Mutating a nanobody against a DUF2007 protein

The target is a DUF2007 domain-containing protein from Candidatus Aenigmatarchaeota archaeon.

Target sequence: MDAVFFIKKERYENIKNMLLSDDMVSRQSLDFRDNKVLGMENEGYYLKISGSKESIEKARKIIGSSGKELIGKEKELILKKINEQENDAVAGFGNIFG

Starting nanobody, numbered sequentially along the chain: EVQLVESGGGLVQAGGSLGLSCSASGLTLSENTNGWYRQAPGKQREFVARILSSGKTYYADTVKGRFTISRDNAKNTVYLQMNSLKPEDTAVYYCSSLGEDASGYWGQGTLVTVSS

Here is the predicted structure of the unmutated complex.
């Protein structure tokens, strides 16, 4: 499962550290992005978490009011932007198969 | 300029072992969260292992007990020791480093092929 959260800029370092040090959440894929790097206008950070339903629920509780979970079209937009950046990076740093 | 350079990939038989290294320049790995990810053909990149600035480590369930992440702060290098390798471990392995401001860096990847 994938979930996407927005995290307020002033809360980011604390929330990042809590997520990375949590035994359940830190075993999942955690992809933090500055929203300005994704071309978004508001200040803050996005987190894409890929993992179990239980790990995502734990992350939701840790983030709490320091951010919000994105759903629907908002979530899809951020996932699309993250995937575009990953594809560009892989293409730029090479396909060692070819 | 920041660079992460992976090395140590190659061809190994199932049940074998392989050690990967990631050397950094332009940043201090001990101040960041460092990790290894892998990407198999036709699949999305997946998490393998993480080491925090504190030295605490985390592993994906699929590699726990078989893989070990470590860091040598004096050499500014992160390692991934892979034991009991399986064909399913075949992938390009990427080193990552995540800074305090969400500045993330990736290496170019090193290919690991595990033959059955």

Every structure and effect described here comes from a computer prediction of the interface, not from measurement.

1. Problem: In the binder's CDR3 loop, Asp101 only grazes target Tyr12, Glu13 and Tyr45, and Gly104 has no steady contact. True or false: D101Y/G104Q boosts predicted affinity. Solution: True, by a lot, and this becomes the parent. Tyr101 packs against target Glu13, and its backbone hydrogen-bonds to Glu13 and Tyr45. Gln104 bonds to the backbone of target Phe32. Removing an acid near Glu13 and pairing with a target strand may both help.

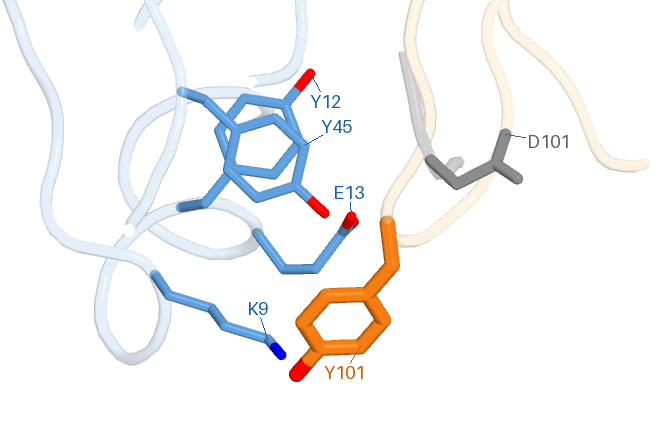
D101Y near target Tyr12, Glu13 and Tyr45, with the old side chain gray, the new one orange and target residues blue. These views use one predicted model apiece and draw its polar contacts as dashes; some don't hold up in repeat predictions, and the text doesn't count them.

2. Problem: Binder Tyr101 holds target Glu13 and Tyr45, while the backbone of Ala102 bonds to target Tyr12. Does Y101G/A102S make a stronger predicted partner than the parent? Solution: No, an equivalent one, so the parent stays. The packing on Glu13 goes but the backbone bonds survive, suggesting that this stretch works mainly through its main chain.

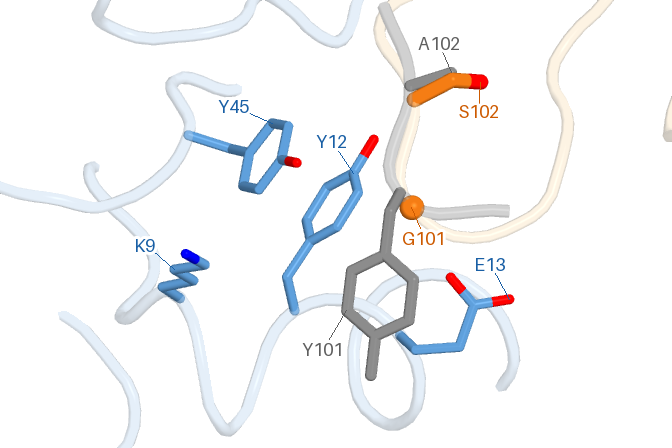
Y101G/A102S near target Tyr12, Glu13 and Tyr45.

3. Problem: Tyr58, in the binder's CDR2, hydrogen-bonds to target Ser21 and Asp23 and lies against Asp23, Ser26 and Arg27. Binder Glu100 and Tyr101 touch target Glu13, and Ser103 bonds to target Asp34. Is modelled binding with Y58N/E100L/Y101G/S103A tighter, looser or the same? Solution: Much looser. Asn58 reaches only target Ser26, while Ala103 trades hydrogen bonds for packing. The lost ring at 58 is a plausible cause, though the mutations are not separated.

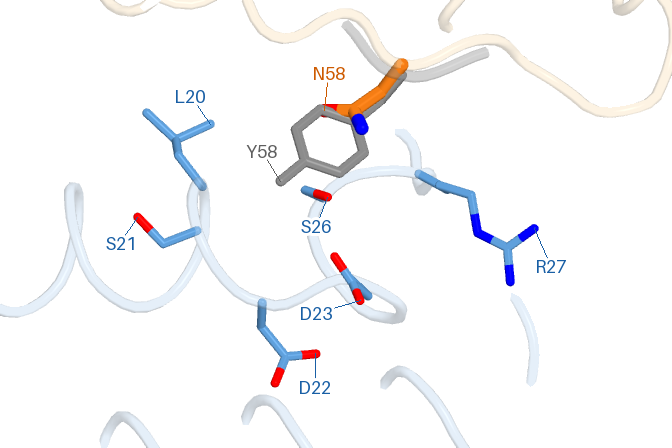
Y58N near target Ser21, Asp23, Ser26 and Arg27.

4. Problem: Binder Arg50, also in CDR2, hydrogen-bonds to target Ser26 and Gln28 and packs against Leu20 and Leu30. Binder Tyr58 and Tyr101 sit as before, and Tyr59 brushes target Arg27. True or false: R50F/Y58W/Y59W/Y101F raises computed affinity. Solution: False; it falls sharply, and no reliable complex emerges. Phenylalanine cannot supply arginine's hydrogen bonds, but the added bulk could also be responsible.

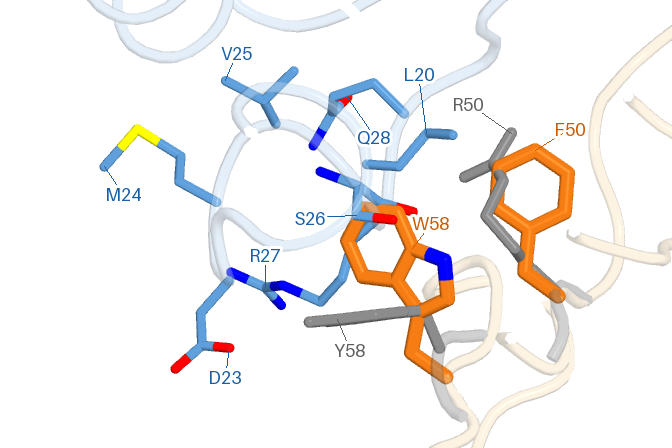
Y58W and R50F laid onto the parent's pose, near target Leu20, Asp23, Ser26 and Arg27.

5. Problem: Binder Tyr101 rests on target Glu13, with backbone bonds to Glu13 and Tyr45. Would Y101N give the target a stronger predicted partner? Solution: Yes, and it becomes the parent. Asn101 makes the same contacts, so they don't explain the gain, but a ring appears unnecessary here.

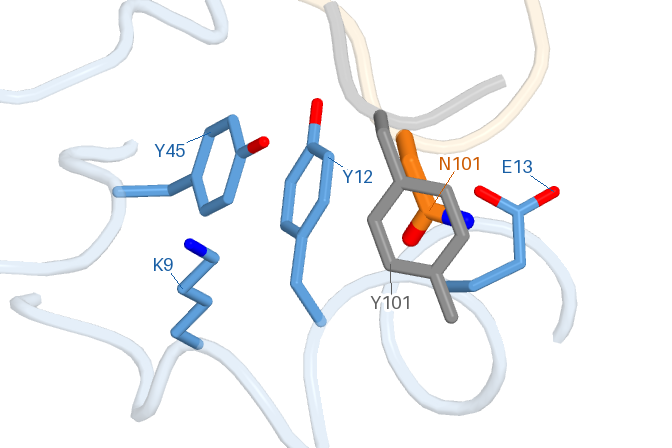
Y101N near target Tyr12, Glu13 and Tyr45.

6. Problem: Binder Tyr58 covers the patch around target Asp23, Glu100 and Asn101 touch target Glu13, and Gln104 bonds to the backbone of target Leu30 and Phe32. What is the predicted verdict on Y58F/E100P/N101Y/Q104E: tighter, looser or the same? Solution: About the same, and the parent stays. Phe58 keeps the packing without the hydrogen bonds. Glu104 loses its bonds and sits near target Asp31, a like charge, while Pro100 removes an acid near Glu13. The pose shifts and binder Ala102 gains packing, so gains and losses may cancel.

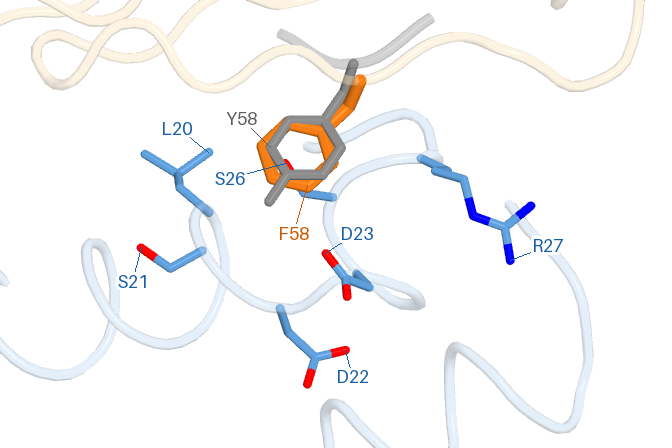
Y58F near target Ser21, Asp23, Ser26 and Arg27.

7. Problem: In the binder's CDR3, Leu98 packs against target Lys16 and Phe32, while Gly99, Ala102 and Ser103 hydrogen-bond to target Lys16, Tyr12 and Asp34, respectively. True or false: L98I/G99P/A102S/S103A improves predicted affinity. Solution: True, and this is the new parent. Ile98 also reaches target Leu20, Ala103 nestles against target Arg33, Asp34 and Tyr45, and the backbone bonds at 99 and 102 persist. Better packing and a proline-stiffened loop may contribute, but no single mutation can be credited.

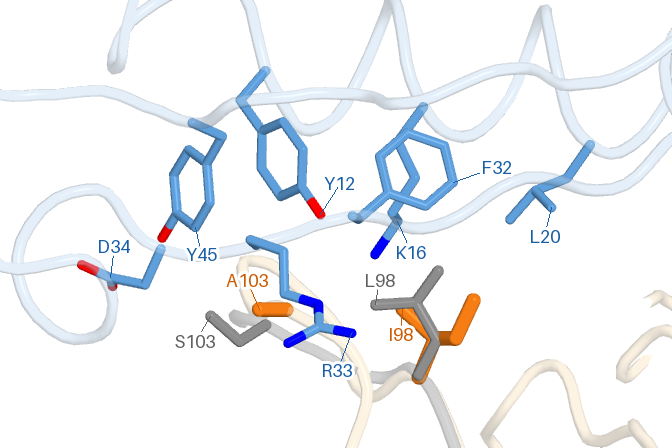
S103A and L98I near target Lys16, Leu20, Phe32, Arg33, Asp34 and Tyr45.

8. Problem: Binder Tyr58 spans target Ser21, Asp23, Ser26 and Arg27, and the backbone of Pro99 bonds to target Lys16. Is Y58N/P99E expected to make a stronger partner? Solution: No, a far weaker one. Glu99 keeps the backbone bond, but Asn58 again holds only Ser26, and binder Arg50, Leu52 and Ile98 each lose a contact. The ring may support its neighbors, though losing proline could matter too.

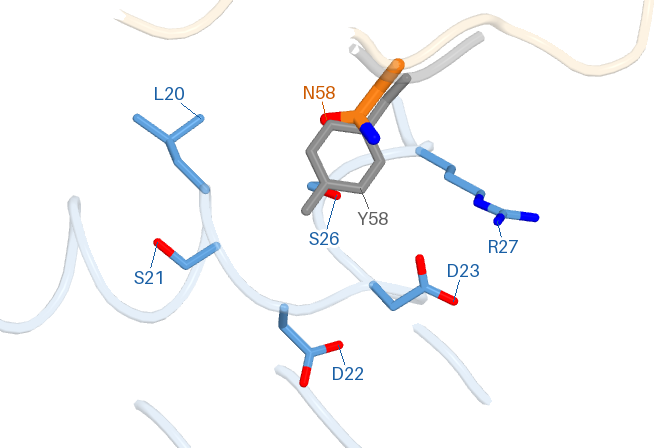
Y58N near target Ser21, Asp23, Ser26 and Arg27.

9. Problem: Binder Ala103 sits against target Arg33, Asp34 and Tyr45, and Gln104 bonds to target Leu30 and Phe32. Does A103R/Q104W make modelled binding tighter, looser or the same? Solution: Far looser, with no dependable pose. Two large side chains may crowd the loop off the target strand, and tryptophan gives up glutamine's amide.

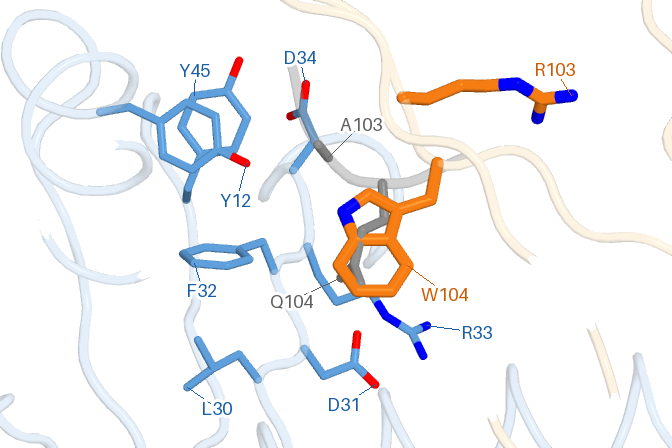
Q104W and A103R near target Leu30, Phe32, Arg33, Asp34 and Tyr45.

10. Problem: Binder Tyr58 lies across target Asp23, Ser26 and Arg27, and Ile98 touches target Lys16, Leu20 and Phe32. True or false: Y58I/I98L boosts computed affinity. Solution: False; it goes down. Ile58 keeps only Ser26 and Arg27, and both Leu98 and binder Leu52 lose target Leu20. Thinner packing across this region is a likely reason.

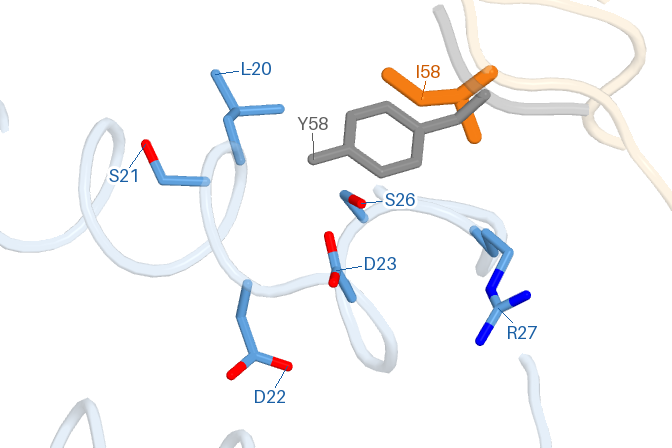
Y58I near target Ser21, Asp23, Ser26 and Arg27.

11. Problem: Binder Arg50 leans on target Leu20 and hydrogen-bonds to both the side chain and backbone of target Ser26. Does R50I yield a stronger predicted partner? Solution: No, a much weaker one that finds no convincing pose. This lone mutation shows that Arg50 matters, probably because a short hydrocarbon side chain cannot replace its reach or its hydrogen bonds.

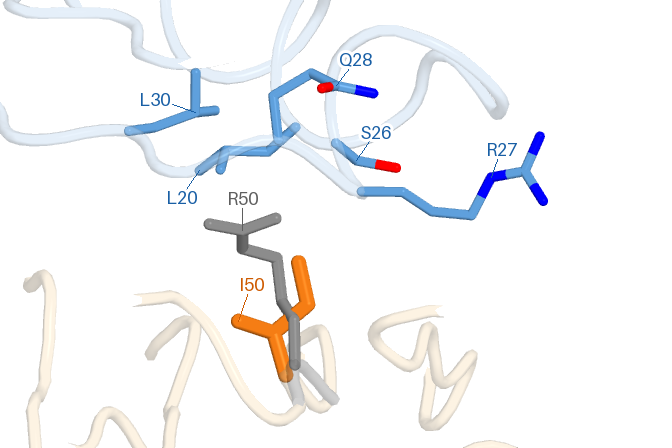
R50I near target Leu20, Ser26 and Gln28.

12. Problem: Binder Tyr58 bonds to target Ser21 and Asp23 and packs against Asp23, Ser26 and Arg27. With Y58S, is predicted binding tighter, looser or the same? Solution: Looser. Ser58 bonds to Ser26 and touches Arg27, but binder Arg50, Leu52 and Ile98 lose the same contacts as in design 8. Since Phe58 was tolerated in design 6, the broad ring seems more important than the hydroxyl.

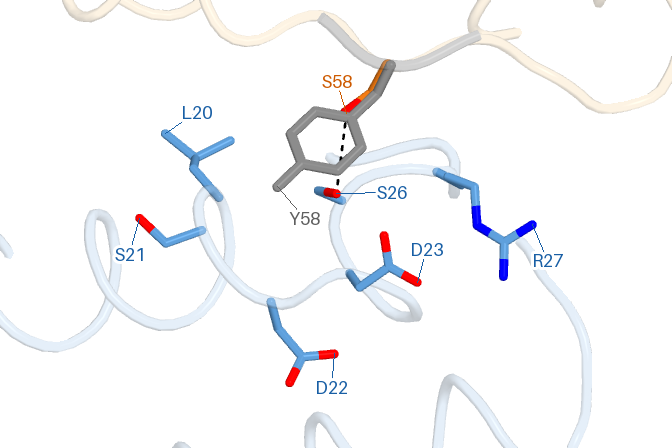
Y58S near target Ser21, Asp23, Ser26 and Arg27.

13. Problem: Binder Thr33, in CDR1, touches target Leu20. Binder Arg50 and Tyr58 converge on target Ser26, and Asn101 holds target Glu13 and Tyr45. True or false: T33L/R50K/Y58E/N101L lifts modelled affinity. Solution: False; it drops steeply, leaving no trustworthy complex. Both CDR2 anchors change, and an acid at 58 could repel target Asp23, but the cause cannot be isolated.

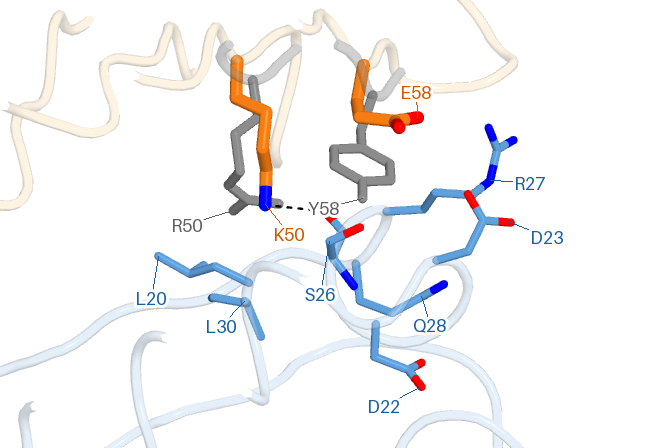
Y58E and R50K near target Leu20, Asp23, Ser26 and Arg27.

14. Problem: Binder Arg50 combines packing on target Leu20 with hydrogen bonds to Ser26. Would R50K alone be a stronger predicted partner? Solution: No, a far weaker one. Lys50 keeps only the bond to the Ser26 backbone. Positive charge is apparently not enough, and the site seems to need arginine's flat guanidinium group, which can donate in several directions.

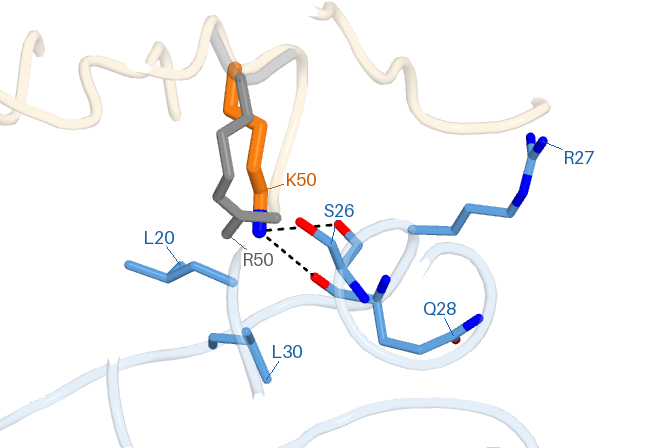
R50K near target Leu20, Ser26 and Gln28.

15. Problem: Binder Gln104 bonds to the backbone of target Leu30 and Phe32, using both its side chain and main chain. Tighter, looser or the same: what is predicted for Q104L? Solution: Looser. Leu104 keeps the main-chain bond to Phe32 and packs against target Asp31, but the side-chain bonds vanish. The exposed edge of this strand probably suits an amide better than a hydrocarbon.

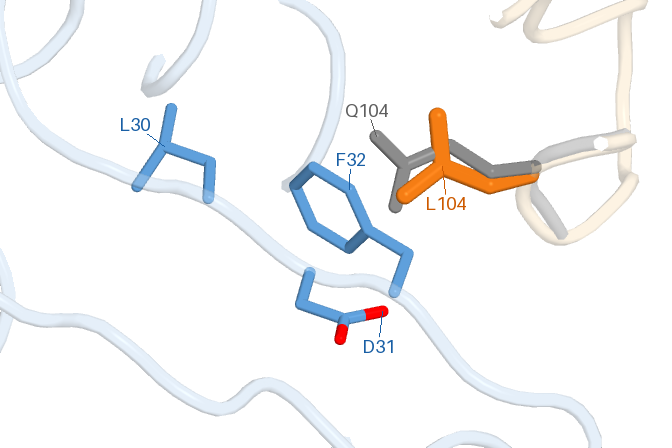
Q104L near target Leu30, Asp31 and Phe32.

16. Problem: Binder Glu100 packs against target Glu13, bringing two negative charges together. True or false: E100Y increases predicted affinity. Solution: False; it stays about level, and the parent is kept. Tyr100 still touches Glu13 and removes the like-charge pairing, while binder Asn101 loses its packing there. The repulsion may be cheap, or its relief may be offset.

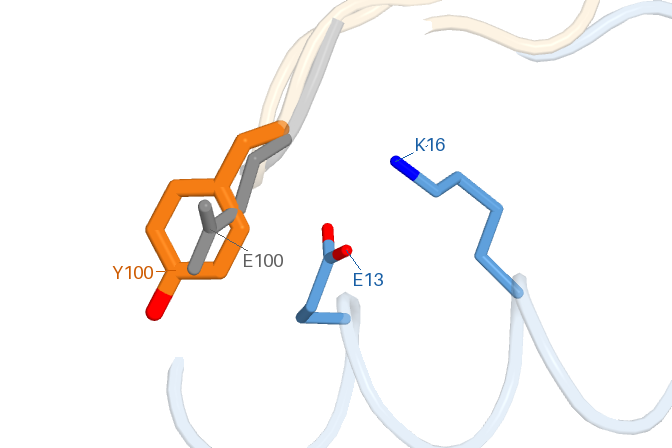
E100Y near target Glu13 and Lys16.

17. Problem: The parent still has Glu100 against target Glu13. Does E100L give the target a stronger partner in the prediction? Solution: No, a weaker one. The backbone of Leu100 bonds to target Lys16, but the side chain leaves Glu13, and binder Asn101 loses its backbone bonds to Glu13 and Tyr45. Those bonds, which survive with Tyr100, may be worth more than relieving the charge.

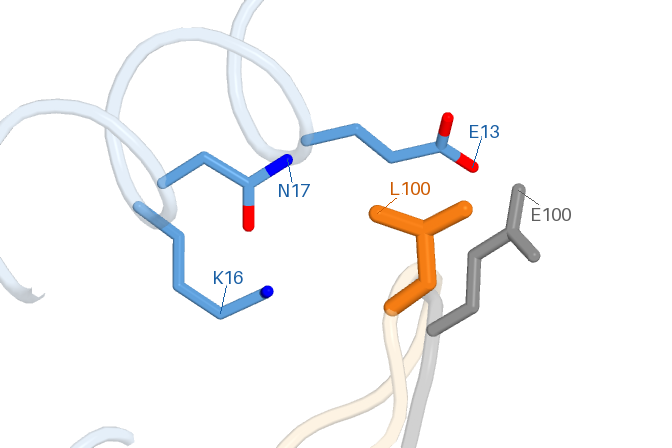
E100L near target Glu13, Lys16 and Asn17.

The best binder overall is design 7, which carries L98I/G99P/D101N/A102S/S103A/G104Q relative to the start. It has a confidently modelled interface and is predicted to bind far better than the starting nanobody.

Final sequence: EVQLVESGGGLVQAGGSLGLSCSASGLTLSENTNGWYRQAPGKQREFVARILSSGKTYYADTVKGRFTISRDNAKNTVYLQMNSLKPEDTAVYYCSSIPENSAQYWGQGTLVTVSS

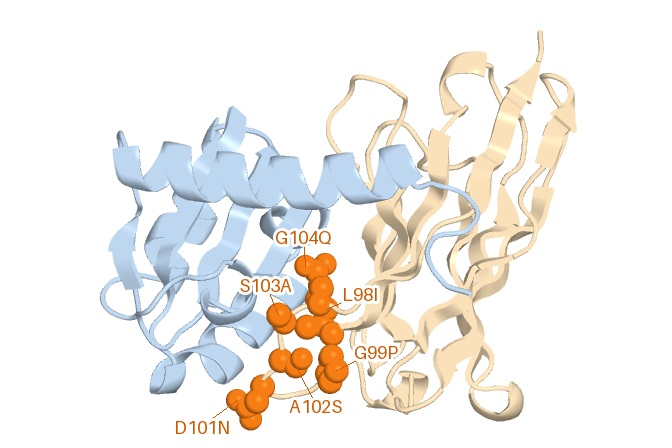
The final complex, with the target pale blue, the binder pale orange and side chains that differ from the start as orange spheres.

So what does this target want? In the binder's CDR2, the predictions favor arginine at 50, bonding to target Ser26, and a tyrosine or possibly phenylalanine ring at 58, covering target Asp23, Ser26 and Arg27. Around them, binder Lys56 and Asp61 form salt bridges with target Asp23 and Arg27, and framework Tyr37 and Phe47 meet the stretch from target Arg27 to Leu30, although these four were never varied.

In CDR3, the predictions favor a loop whose backbone bonds to target Tyr12, Glu13, Lys16 and Tyr45, with asparagine at 101 and glutamine at 104 to engage the target strand. Ile98, Pro99, Ser102 and Ala103 are favored as a set, offering hydrophobic contact with target Leu20 and Phe32 and a compact fit near Asp34. Position 100 accepts glutamate or tyrosine.

The predictions argue against replacing Arg50, even with lysine, against small or non-aromatic side chains at 58, against leucine at 100 or 104, and against bulky residues at 103 and 104 together.